# Substitutions in an antibody Fv against an ACT domain-containing protein

The target is an ACT domain-containing protein from Intrasporangiaceae.

Target sequence: MATRAFVVPGAAEGATVLEVRSRDRVGLLYDLGRCLAAAGLSVRSAHIATYAGQTLDTFYLTEPRGGQLSPGRVAATVAAVIDCCDG

Starting Fv, numbered sequentially along each chain: VH: EVQLVESGGGLVQPGGSLRLSCAASGFDFDLYYMHWVRQAPGKGLEWVAYINPNSGVTSYADSVKGRFTISADTSKNTAYLQMNSLRAEDTAVYYCARSPMFPTETVKDYDGDDFDYWGQGTLVTVSS VL: DIQMTQSPSSLSASVGDRVTITCRASQSIDNYLAWYQQKPGKAPKLLIYSASSLQSGVPSRFSGSRSGTDFTLTISSLQPEDFATYYCQQVYSYPWTFGQGTKVEIK

A model of the two together, with the target as the first chain:
């Protein structure tokens, strides 16, 4: 199973919603949190779901000053999250 | 047997409202995204909205944003589409469809974003 | 938004013909493409997922392939029951978008 990460447009006011689908493993959520922090983003909230050794994690992300991520930051964040889950 | 059954379509004036229902059975509703897809007469398919019934996350096509609301009642295994401020261009057959949150075929590396089951559709006509 | 350009818009073919329908994505979508068949008055039915994987219960005369952003649905020997409209759909990123459809008429 390959990791997928994609933005859900317009899913929240003032935040960018990112869905991350990956194979579950020890330390995955910690690694994701560290990855998002290293990208300079704030996690307003998250919803974690697991089933049959897989995760679907929903992150509500903001810029440090609040608000939606800029389009360039979105693309970089998606790439970084995938690398973090697979790495 | 997986079933999706739409209802609530009908004739409505421009500016009016309708609420569509999609009753699901034969599968675990909490493990699937629910989608609405519409098809205007003689035209192609247009994705309208989705909901994750587990997290409550929703998203909408730009053409309906602010006018339509998708929701789900997991106790009834039912998704809904509340359609407000209806316009003539909203005239279409409305289908519900599901897609897996958690792919069940790991050998084929299947990622589960395609719509594997569709309802029969319900017709919405917006006309004076 | 990712645009899916499908061609041709319609075609007529005889039973036994090889039929090819194409779909081009406006950007890379990897292999995240599905093909659907829709018969008159019916809901769409999934034929191909992941660009080339055949859905369970779909006849082997259907196949899918990818070359870069160009995707092809092939019916190797057209049957009378294949009279339908065919749609591609990208499932790479929201909003999910469909091609305009290809109507296949049997003569």
């Amino acid at each position: 199973m390959a990791t997928r990460a994609f933005v859900v447009p317009g899913a929240a006011e003032g935040a960018t919603v990112l869905e991350v689908r990956s194979r579950d493993r020890v330390g995955l959520l910690y690694d994701l949190g560290r990855c998002l922090a290293a990208a300079g983003l704030s996690v307003r909230s998250a919803h974690i779901a697991t089933y049959a050794g897989q995760t679907l994690d929903t992150f509500y992300l903001t810029e440090p000053r609040g608000g939606q991520l800029s389009p360039g930051r979105v693309a970089a964040t998606v790439a970084a999250v995938i690398d973090c889950c697979d790495g | 047997e997986v079933q999706l059954v739409e209802s609530g379509g009908g004739l409505v004036q421009p500016g009016g409202s309708l609420r569509l229902s999609c009753a699901a059975s034969g599968f675990d509703f909490d493990l699937y995204y629910m989608h609405w897809v519409r098809q205007a007469p003689g035209k192609g398919l247009e994705w309208v909205a989705y909901i994750n019934p587990n997290s409550g996350v929703t998203s909408y096509a730009d053409s309906v944003k602010g006018r339509f609301t998708i929701s789900a009642d997991t106790s009834k295994n039912t998704a809904y589409l509340q359609m407000n401020s209806l316009r003539a261009e909203d005239t279409a057959v409305y289908y519900c469809a599901r897609s897996p949150m958690f792919p069940t075929e790991t050998v084929k590396d299947y990622d589960g974003d395609d719509f594997d089951y569709w309802g029969q559709g319900t017709l919405v006509t917006v006309s004076s | 938004d990712i645009q899916m350009t499908q061609s041709p818009s319609s075609l007529s073919a005889s039973v036994g013909d090889r039929v090819t329908i194409t779909c081009r994505a406006s950007q890379s979508i990897d292999n995240y493409l599905a093909w659907y068949q829709q018969k008159p008055g019916k809901a769409p039915k999934l034929l191909i997922y992941s660009a080339s994987s055949l859905q369970s219960g779909v006849p082997s005369r259907f196949s899918g392939s990818r070359s870069g952003t160009d995707f092809t649905l092939t019916i190797s020997s057209l049957q009378p029951e294949d009279f339908a409209t065919y749609y591609c759909q990208q499932v790479y990123s929201y909003p999910w978008t469909f091609g305009q459809g290809t109507k296949v008429e049997i003569k």

All structures and binding outcomes here are computer predictions, not measurements.

## Round 1: heavy-chain Asn54→Asp and Gly112→Leu

Heavy-chain Asn54→Asp in CDR-H2 and Gly112→Leu in CDR-H3 rank better than the start, and both carry forward. Asp54 keeps the hydrogen bond to target His47, and its negative charge may suit that histidine. Leu112 packs against target Arg21, which glycine hardly reaches. Meanwhile, heavy-chain Pro103 trades its backbone hydrogen bond to target Gln54 for packing. Either substitution could account for the gain.

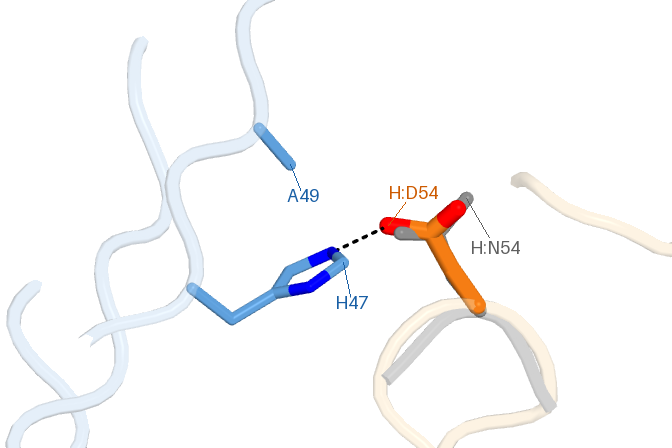
Heavy-chain Asn54→Asp, with the old side chain gray, the new one orange, and target His47 and Ala49 blue. Dashes in these pictures mark polar contacts in a single prediction; the description keeps to bonds found in a majority of the models.

## Round 2: heavy-chain Val57→Leu

In CDR-H2, heavy-chain Val57→Leu ranks about level with the best design so far, so valine stays. Both side chains rest on target Val8 and Val17, a natural match of aliphatic groups. The longer leucine also reaches target Glu19, with no evident benefit.

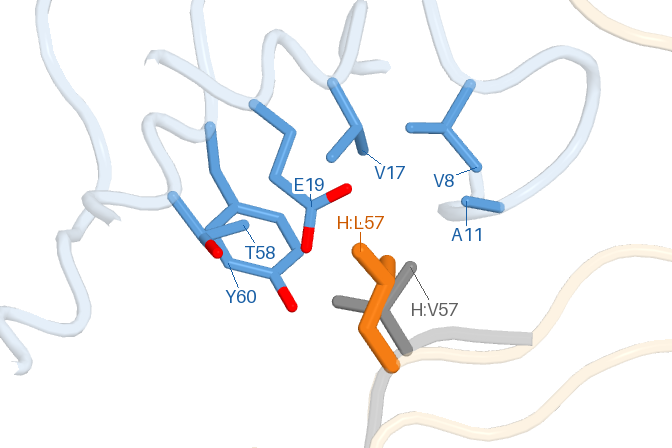
Heavy-chain Val57→Leu near target Val8, Val17 and Glu19.

## Round 3: heavy-chain Asp54→Gly and Val57→Arg

With heavy-chain Asp54→Gly and Val57→Arg, the design ranks far worse. Glycine gives up the hydrogen bond to target His47. Arg57 still covers target Val8 and Val17 and adds Ala11, but it brings a charge to a nonpolar patch. Both changes plausibly cost something.

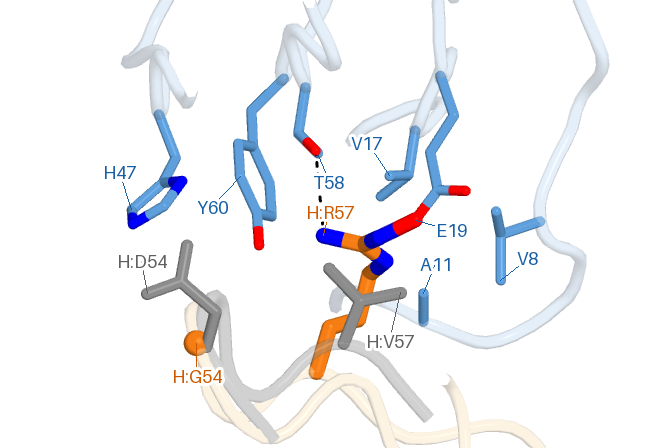
Heavy-chain Asp54→Gly and Val57→Arg with target Val8, Ala11, Val17 and His47.

## Round 4: heavy-chain Asp54→His and light-chain Tyr92→Asp

Pairing heavy-chain Asp54→His with light-chain Tyr92→Asp in CDR-L3 ranks worse. His54 only grazes target His47 and Ala49, losing the hydrogen bond, although heavy-chain Asn52 gains one to target Glu19. Light-chain position 92 bonds to target Arg4 through its backbone both before and after, so position 54 is the likelier cause.

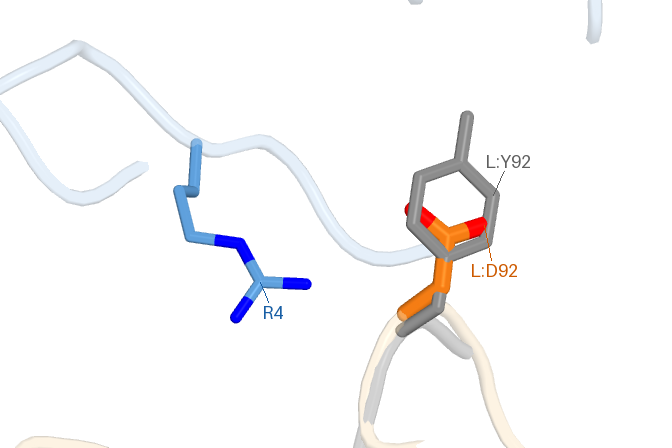
Light-chain Tyr92→Asp beside target Arg4.

## Round 5: heavy-chain Tyr50→Trp and Phe102→Trp

Heavy-chain Tyr50→Trp in CDR-H2 and Phe102→Trp in CDR-H3 together rank worse. Trp50 stays against target Val8 but lacks the hydroxyl that bonds to Glu19, which picks up heavy-chain Asn52 instead. Trp102 retains phenylalanine's packing on target Ala49, Tyr51, Gln54, Thr55 and Leu56 and adds Thr50. The backbone hydrogen bond from heavy-chain Met101 to target Arg21 disappears. One or both larger rings may be awkward to accommodate.

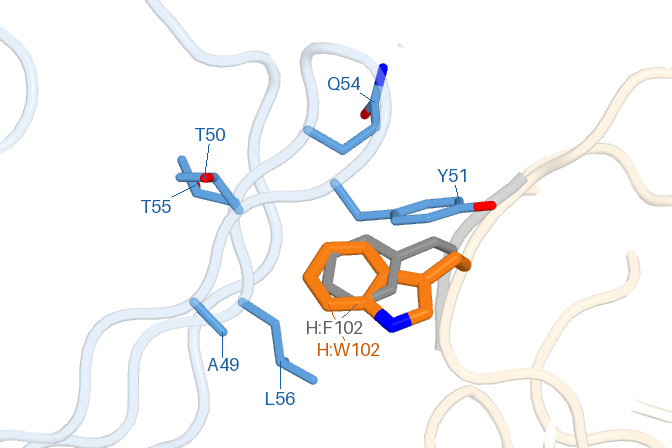
Heavy-chain Phe102→Trp among target Ala49, Thr50, Tyr51, Gln54, Thr55 and Leu56.

## Round 6: heavy-chain Ser55→Asn

On its own, heavy-chain Ser55→Asn in CDR-H2 ranks worse. Asparagine keeps serine's contact with target His47 and adds a hydrogen bond to Thr58, while heavy-chain Met101 loses its bond to target Arg21. The new bond may not repay the cost of fitting a larger polar group here and stripping away its water.

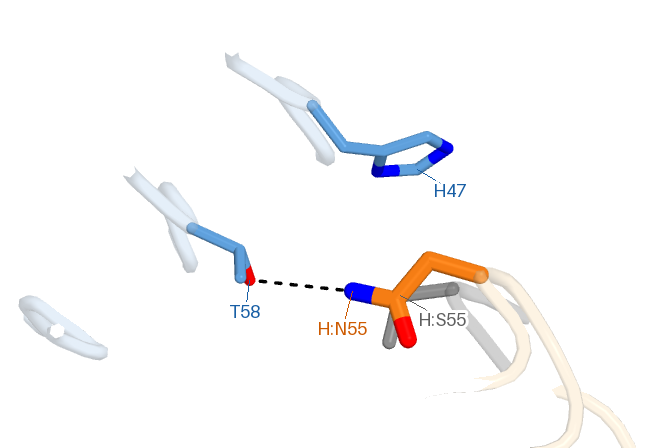
Heavy-chain Ser55→Asn with target His47 and Thr58.

## Round 7: light-chain Tyr92→Glu

Light-chain Tyr92→Glu leaves the ranking essentially unchanged and is not kept. The backbone hydrogen bond to target Arg4 persists, and glutamate adds a salt bridge to the same residue without apparent reward. Since an acid is tolerated here, the drop in round 4 more probably comes from heavy-chain His54.

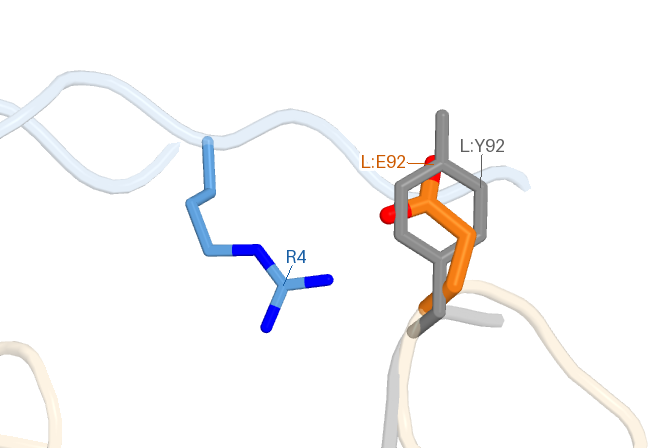
Light-chain Tyr92→Glu next to target Arg4.

## Round 8: heavy-chain Asp54→Asn and Ser55→Asn

Combining heavy-chain Asp54→Asn and Ser55→Asn ranks far worse. Asn55 again bonds to target Thr58, but Asn54 now merely brushes target His47. Also lost are the contacts of heavy-chain Val57 with target Val17, heavy-chain Met101 with target Arg21, and light-chain Trp96 with target Phe6. The fall exceeds that of Ser55→Asn alone, which suggests that aspartate's charge matters, since asparagine is nearly the same shape.

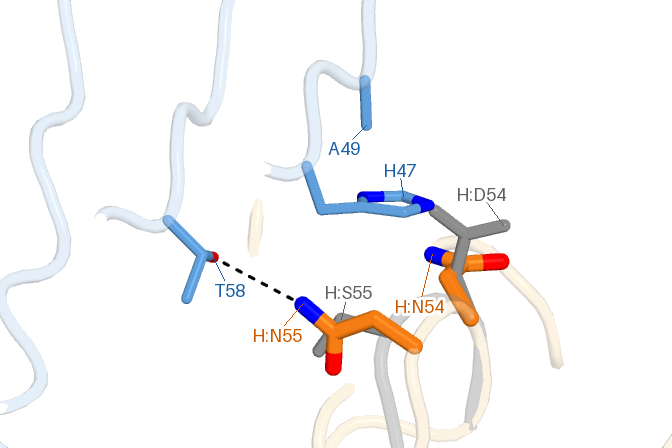
Heavy-chain Asp54→Asn and Ser55→Asn near target His47, Ala49 and Thr58.

## Round 9: heavy-chain Asp54→Ile and Leu112→Phe

The design carrying heavy-chain Asp54→Ile and Leu112→Phe ranks far worse. Isoleucine lies against target His47, but its side chain cannot hydrogen-bond. Phe112 contacts target Arg21 as leucine does, and that arginine gains packing from heavy-chain Tyr33 while losing its bond to heavy-chain Met101. The missing aspartate is again a suspect, though phenylalanine's bulk may contribute.

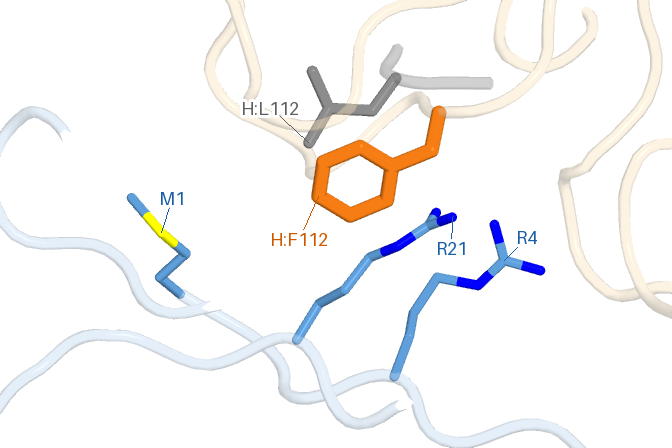
Heavy-chain Leu112→Phe with target Met1, Arg4 and Arg21.

## Round 10: light-chain Val91→Ser

Light-chain Val91→Ser in CDR-L3 ranks about the same, and valine remains. Either residue bonds to target Arg4 through its backbone, which may explain the tolerance. Heavy-chain Met101 loses its bond to target Arg21 here too, so that loss alone is a poor explanation for the earlier drops.

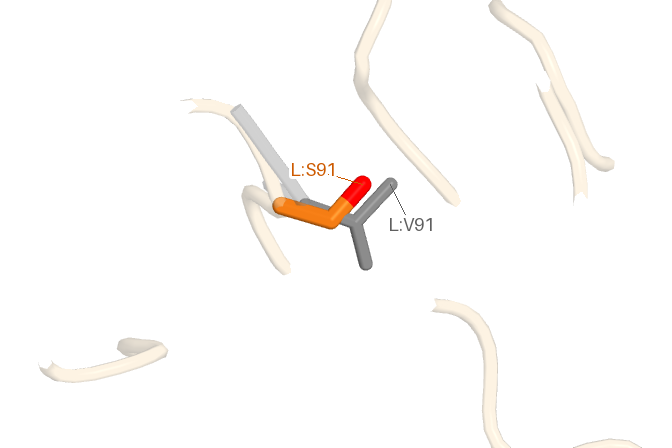
Light-chain Val91→Ser, with no target residue near enough to be drawn.

## Round 11: heavy-chain Val57→Gly and Asp113→Asn

Heavy-chain Val57→Gly, together with Asp113→Asn in CDR-H3, ranks worse. Glycine abandons target Val8 and Val17 and makes only a glancing contact with Tyr60. Asp113 forms salt bridges with target Arg4 and Arg21, whereas neutral asparagine manages just a hydrogen bond to Arg21. Hydrophobic packing and charge pairing vanish together, so their costs cannot be separated.

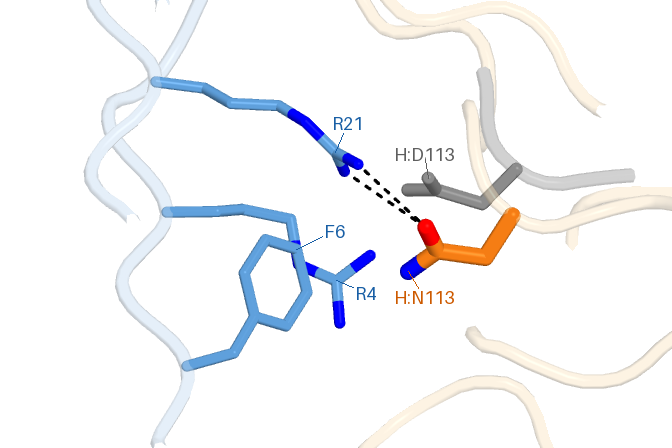
Heavy-chain Asp113→Asn near target Arg4, Phe6 and Arg21.

## Round 12: heavy-chain Asn52→Asp and Phe102→Tyr

With heavy-chain Asn52→Asp in CDR-H2 and Phe102→Tyr, the design ranks worse. Asn52 lightly touches target Glu19 and Leu56, and aspartate puts a probably repulsive negative charge beside that glutamate. Tyr102 holds target Tyr51, Gln54 and Leu56 but loses Ala49 and Thr55, perhaps because its hydroxyl shifts the ring. Heavy-chain Met101 also releases target Arg21.

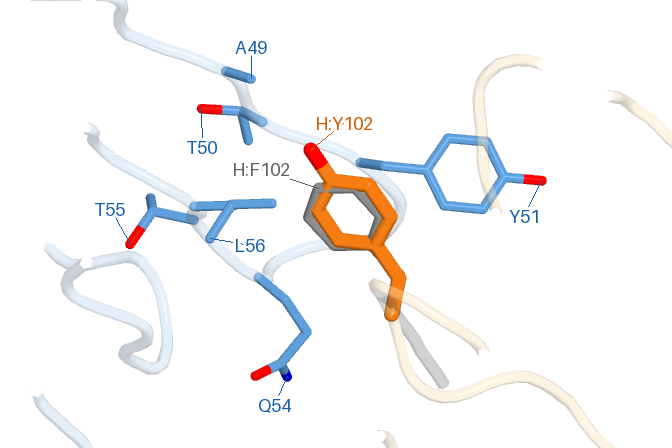
Heavy-chain Phe102→Tyr among target Ala49, Tyr51, Gln54, Thr55 and Leu56.

## Round 13: heavy-chain Tyr33→Arg and Tyr110→Asp

Heavy-chain Tyr33→Arg in CDR-H1 and Tyr110→Asp in CDR-H3 rank better, and both join the best design so far. Tyrosine's hydrogen bonds to target Glu19 and Arg21 give way to a salt bridge from Arg33 to Glu19, although the new positive charge also sits near Arg21. Position 110 has no lasting target contact in either form. The salt bridge is the more visible explanation, but an indirect effect of Asp110 remains possible.

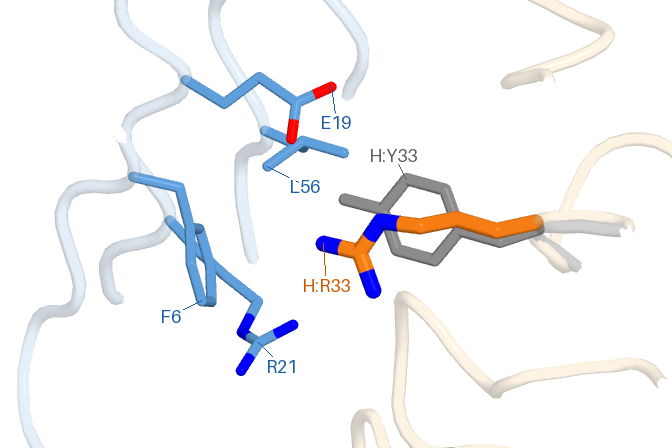
Heavy-chain Tyr33→Arg with target Phe6, Glu19, Arg21 and Leu56.

## Round 14: heavy-chain Tyr50→Asn

The single substitution heavy-chain Tyr50→Asn ranks better and carries forward. Tyrosine lies against target Val8 and bonds to Glu19, while asparagine makes no stable target contact. Heavy-chain Ser59 also loses its hydrogen bond to the backbone of target Pro9. These losses do not explain the gain. Possibly, with heavy-chain Arg33 now pairing with target Glu19, a smaller neighbor fits more comfortably.

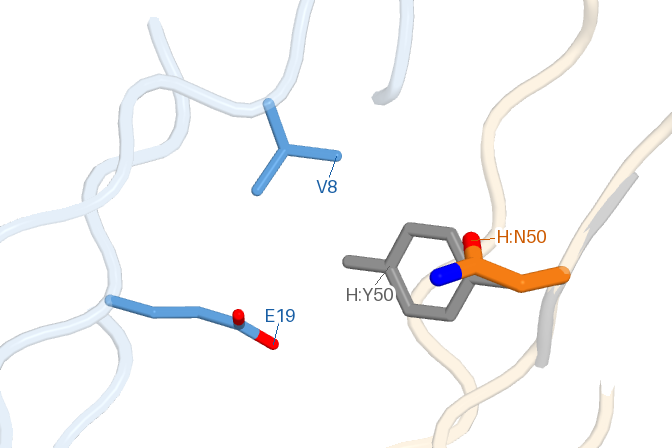
Heavy-chain Tyr50→Asn near target Val8 and Glu19.

## Round 15: heavy-chain Leu31→Ile

In CDR-H1, heavy-chain Leu31→Ile ranks on a par with the best design so far, which keeps its leucine. Both isomers rest against target Tyr51, so the branching of this hydrophobic side chain seems unimportant.

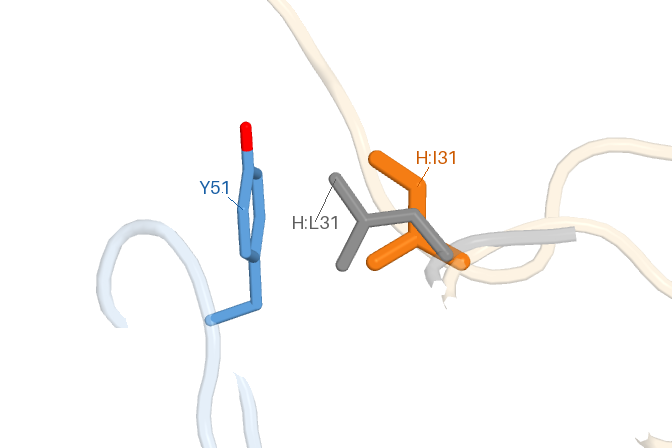
Heavy-chain Leu31→Ile beside target Tyr51.

## Round 16: heavy-chain Asp54→Tyr and Asp113→Gln

Heavy-chain Asp54→Tyr plus Asp113→Gln ranks far worse. Tyr54 replaces the hydrogen bond to target His47 with packing on His47 and Ala49. Gln113 leans on target Phe6 and forfeits the salt bridges to Arg4 and Arg21. Target Arg21 also loses its bond to heavy-chain Met101 and is no longer close to heavy-chain Arg33. The added packing apparently cannot compensate for the lost polar interactions.

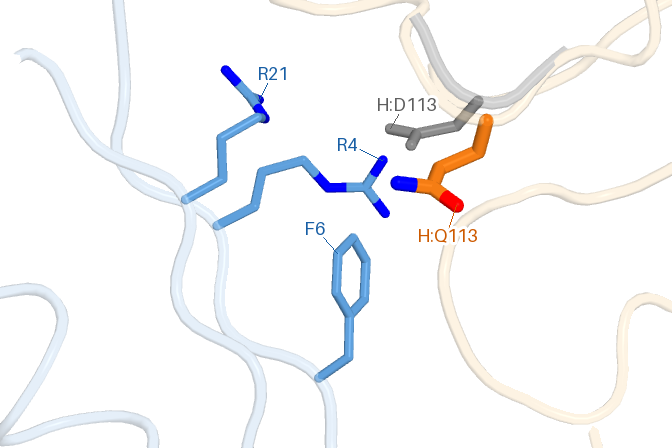
Heavy-chain Asp113→Gln with target Arg4, Phe6 and Arg21.

## Round 17: heavy-chain Asp54→Trp and Phe102→Arg

After heavy-chain Asp54→Trp and Phe102→Arg, the design ranks far worse. Trp54 settles on target Ala49, leaving His47 without its hydrogen bond, and heavy-chain Ser55 stops packing on that histidine too. Arg102 only skims target Tyr51 and Gln54, in place of phenylalanine's broad contact across the strands. A new bond from heavy-chain Asn52 to target Glu19 evidently does not offset these losses.

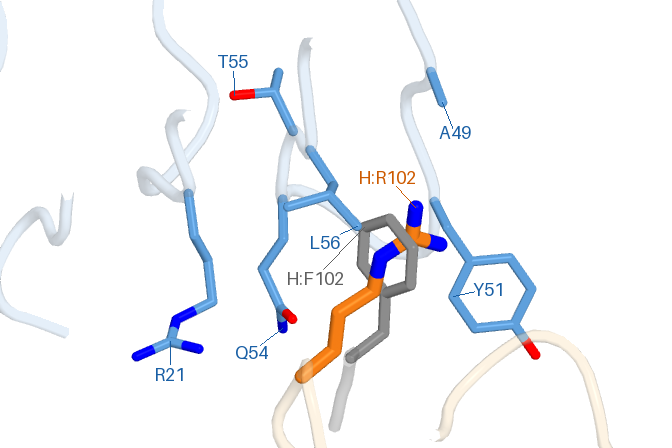
Heavy-chain Phe102→Arg near target Ala49, Tyr51, Gln54, Thr55 and Leu56.

## Round 18: heavy-chain Leu31→Gly and Arg33→Lys

Together, heavy-chain Leu31→Gly and Arg33→Lys rank far worse. Glycine removes the packing on target Tyr51. Lysine preserves the salt bridge to target Glu19 and avoids the close approach to Arg21. The contacts therefore point toward the missing leucine, though lysine is not tested alone and may share the cost.

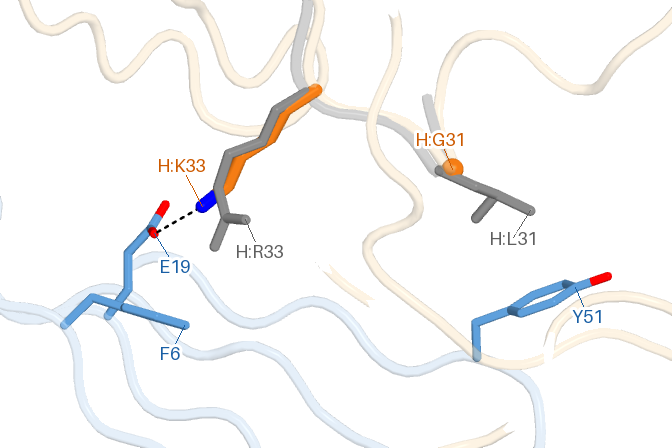
Heavy-chain Leu31→Gly and Arg33→Lys with target Phe6, Glu19 and Tyr51.

## The final design and what the predictions favor

The overall best design comes from round 14 and ranks far better than the start, with a confidently predicted interface. It carries heavy-chain Tyr33→Arg, Tyr50→Asn, Asn54→Asp, Tyr110→Asp and Gly112→Leu, and its light chain is unchanged.

Final sequence: VH: EVQLVESGGGLVQPGGSLRLSCAASGFDFDLYRMHWVRQAPGKGLEWVANINPDSGVTSYADSVKGRFTISADTSKNTAYLQMNSLRAEDTAVYYCARSPMFPTETVKDDDLDDFDYWGQGTLVTVSS VL: DIQMTQSPSSLSASVGDRVTITCRASQSIDNYLAWYQQKPGKAPKLLIYSASSLQSGVPSRFSGSRSGTDFTLTISSLQPEDFATYYCQQVYSYPWTFGQGTKVEIK

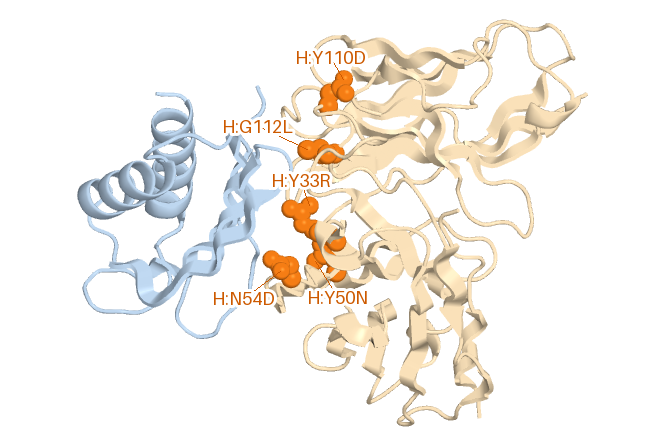
The final complex, with the target pale blue, the binder pale orange, and side chains that differ from the start as orange spheres.

The predictions favor a binder that complements the charged and polar residues on the target's strands. Heavy-chain Asp54 bonds to target His47, and every design replacing it ranks worse or far worse, though always alongside another substitution. Heavy-chain Asp113 bridges target Arg4 and Arg21, while heavy-chain Arg33 pairs with target Glu19.

Around these, the favored packing is hydrophobic. On the heavy chain, that means phenylalanine at 102 against target Ala49, Tyr51 and Leu56, leucine or isoleucine at 31 against Tyr51, valine or leucine at 57 against Val8 and Val17, and leucine at 112 along Arg21. Modest polar side chains are preferred at heavy-chain 55 (serine) and, at least with Arg33 present, 50 (asparagine). Light-chain 91 and 92 hold target Arg4 through the backbone and tolerate the single substitutions tried. Light-chain Tyr32, Tyr94 and Trp96 add packing near the target's N-terminus but remain untested.

The predictions argue against glycine at the packing positions, neutralizing either interface aspartate, placing an acid beside target Glu19, and larger or more polar replacements for heavy-chain Phe102, although these cautions rest on paired substitutions. An extra contact alone is no reason to expect tighter predicted binding: here a design can gain a hydrogen bond and rank worse, or shed contacts and rank better.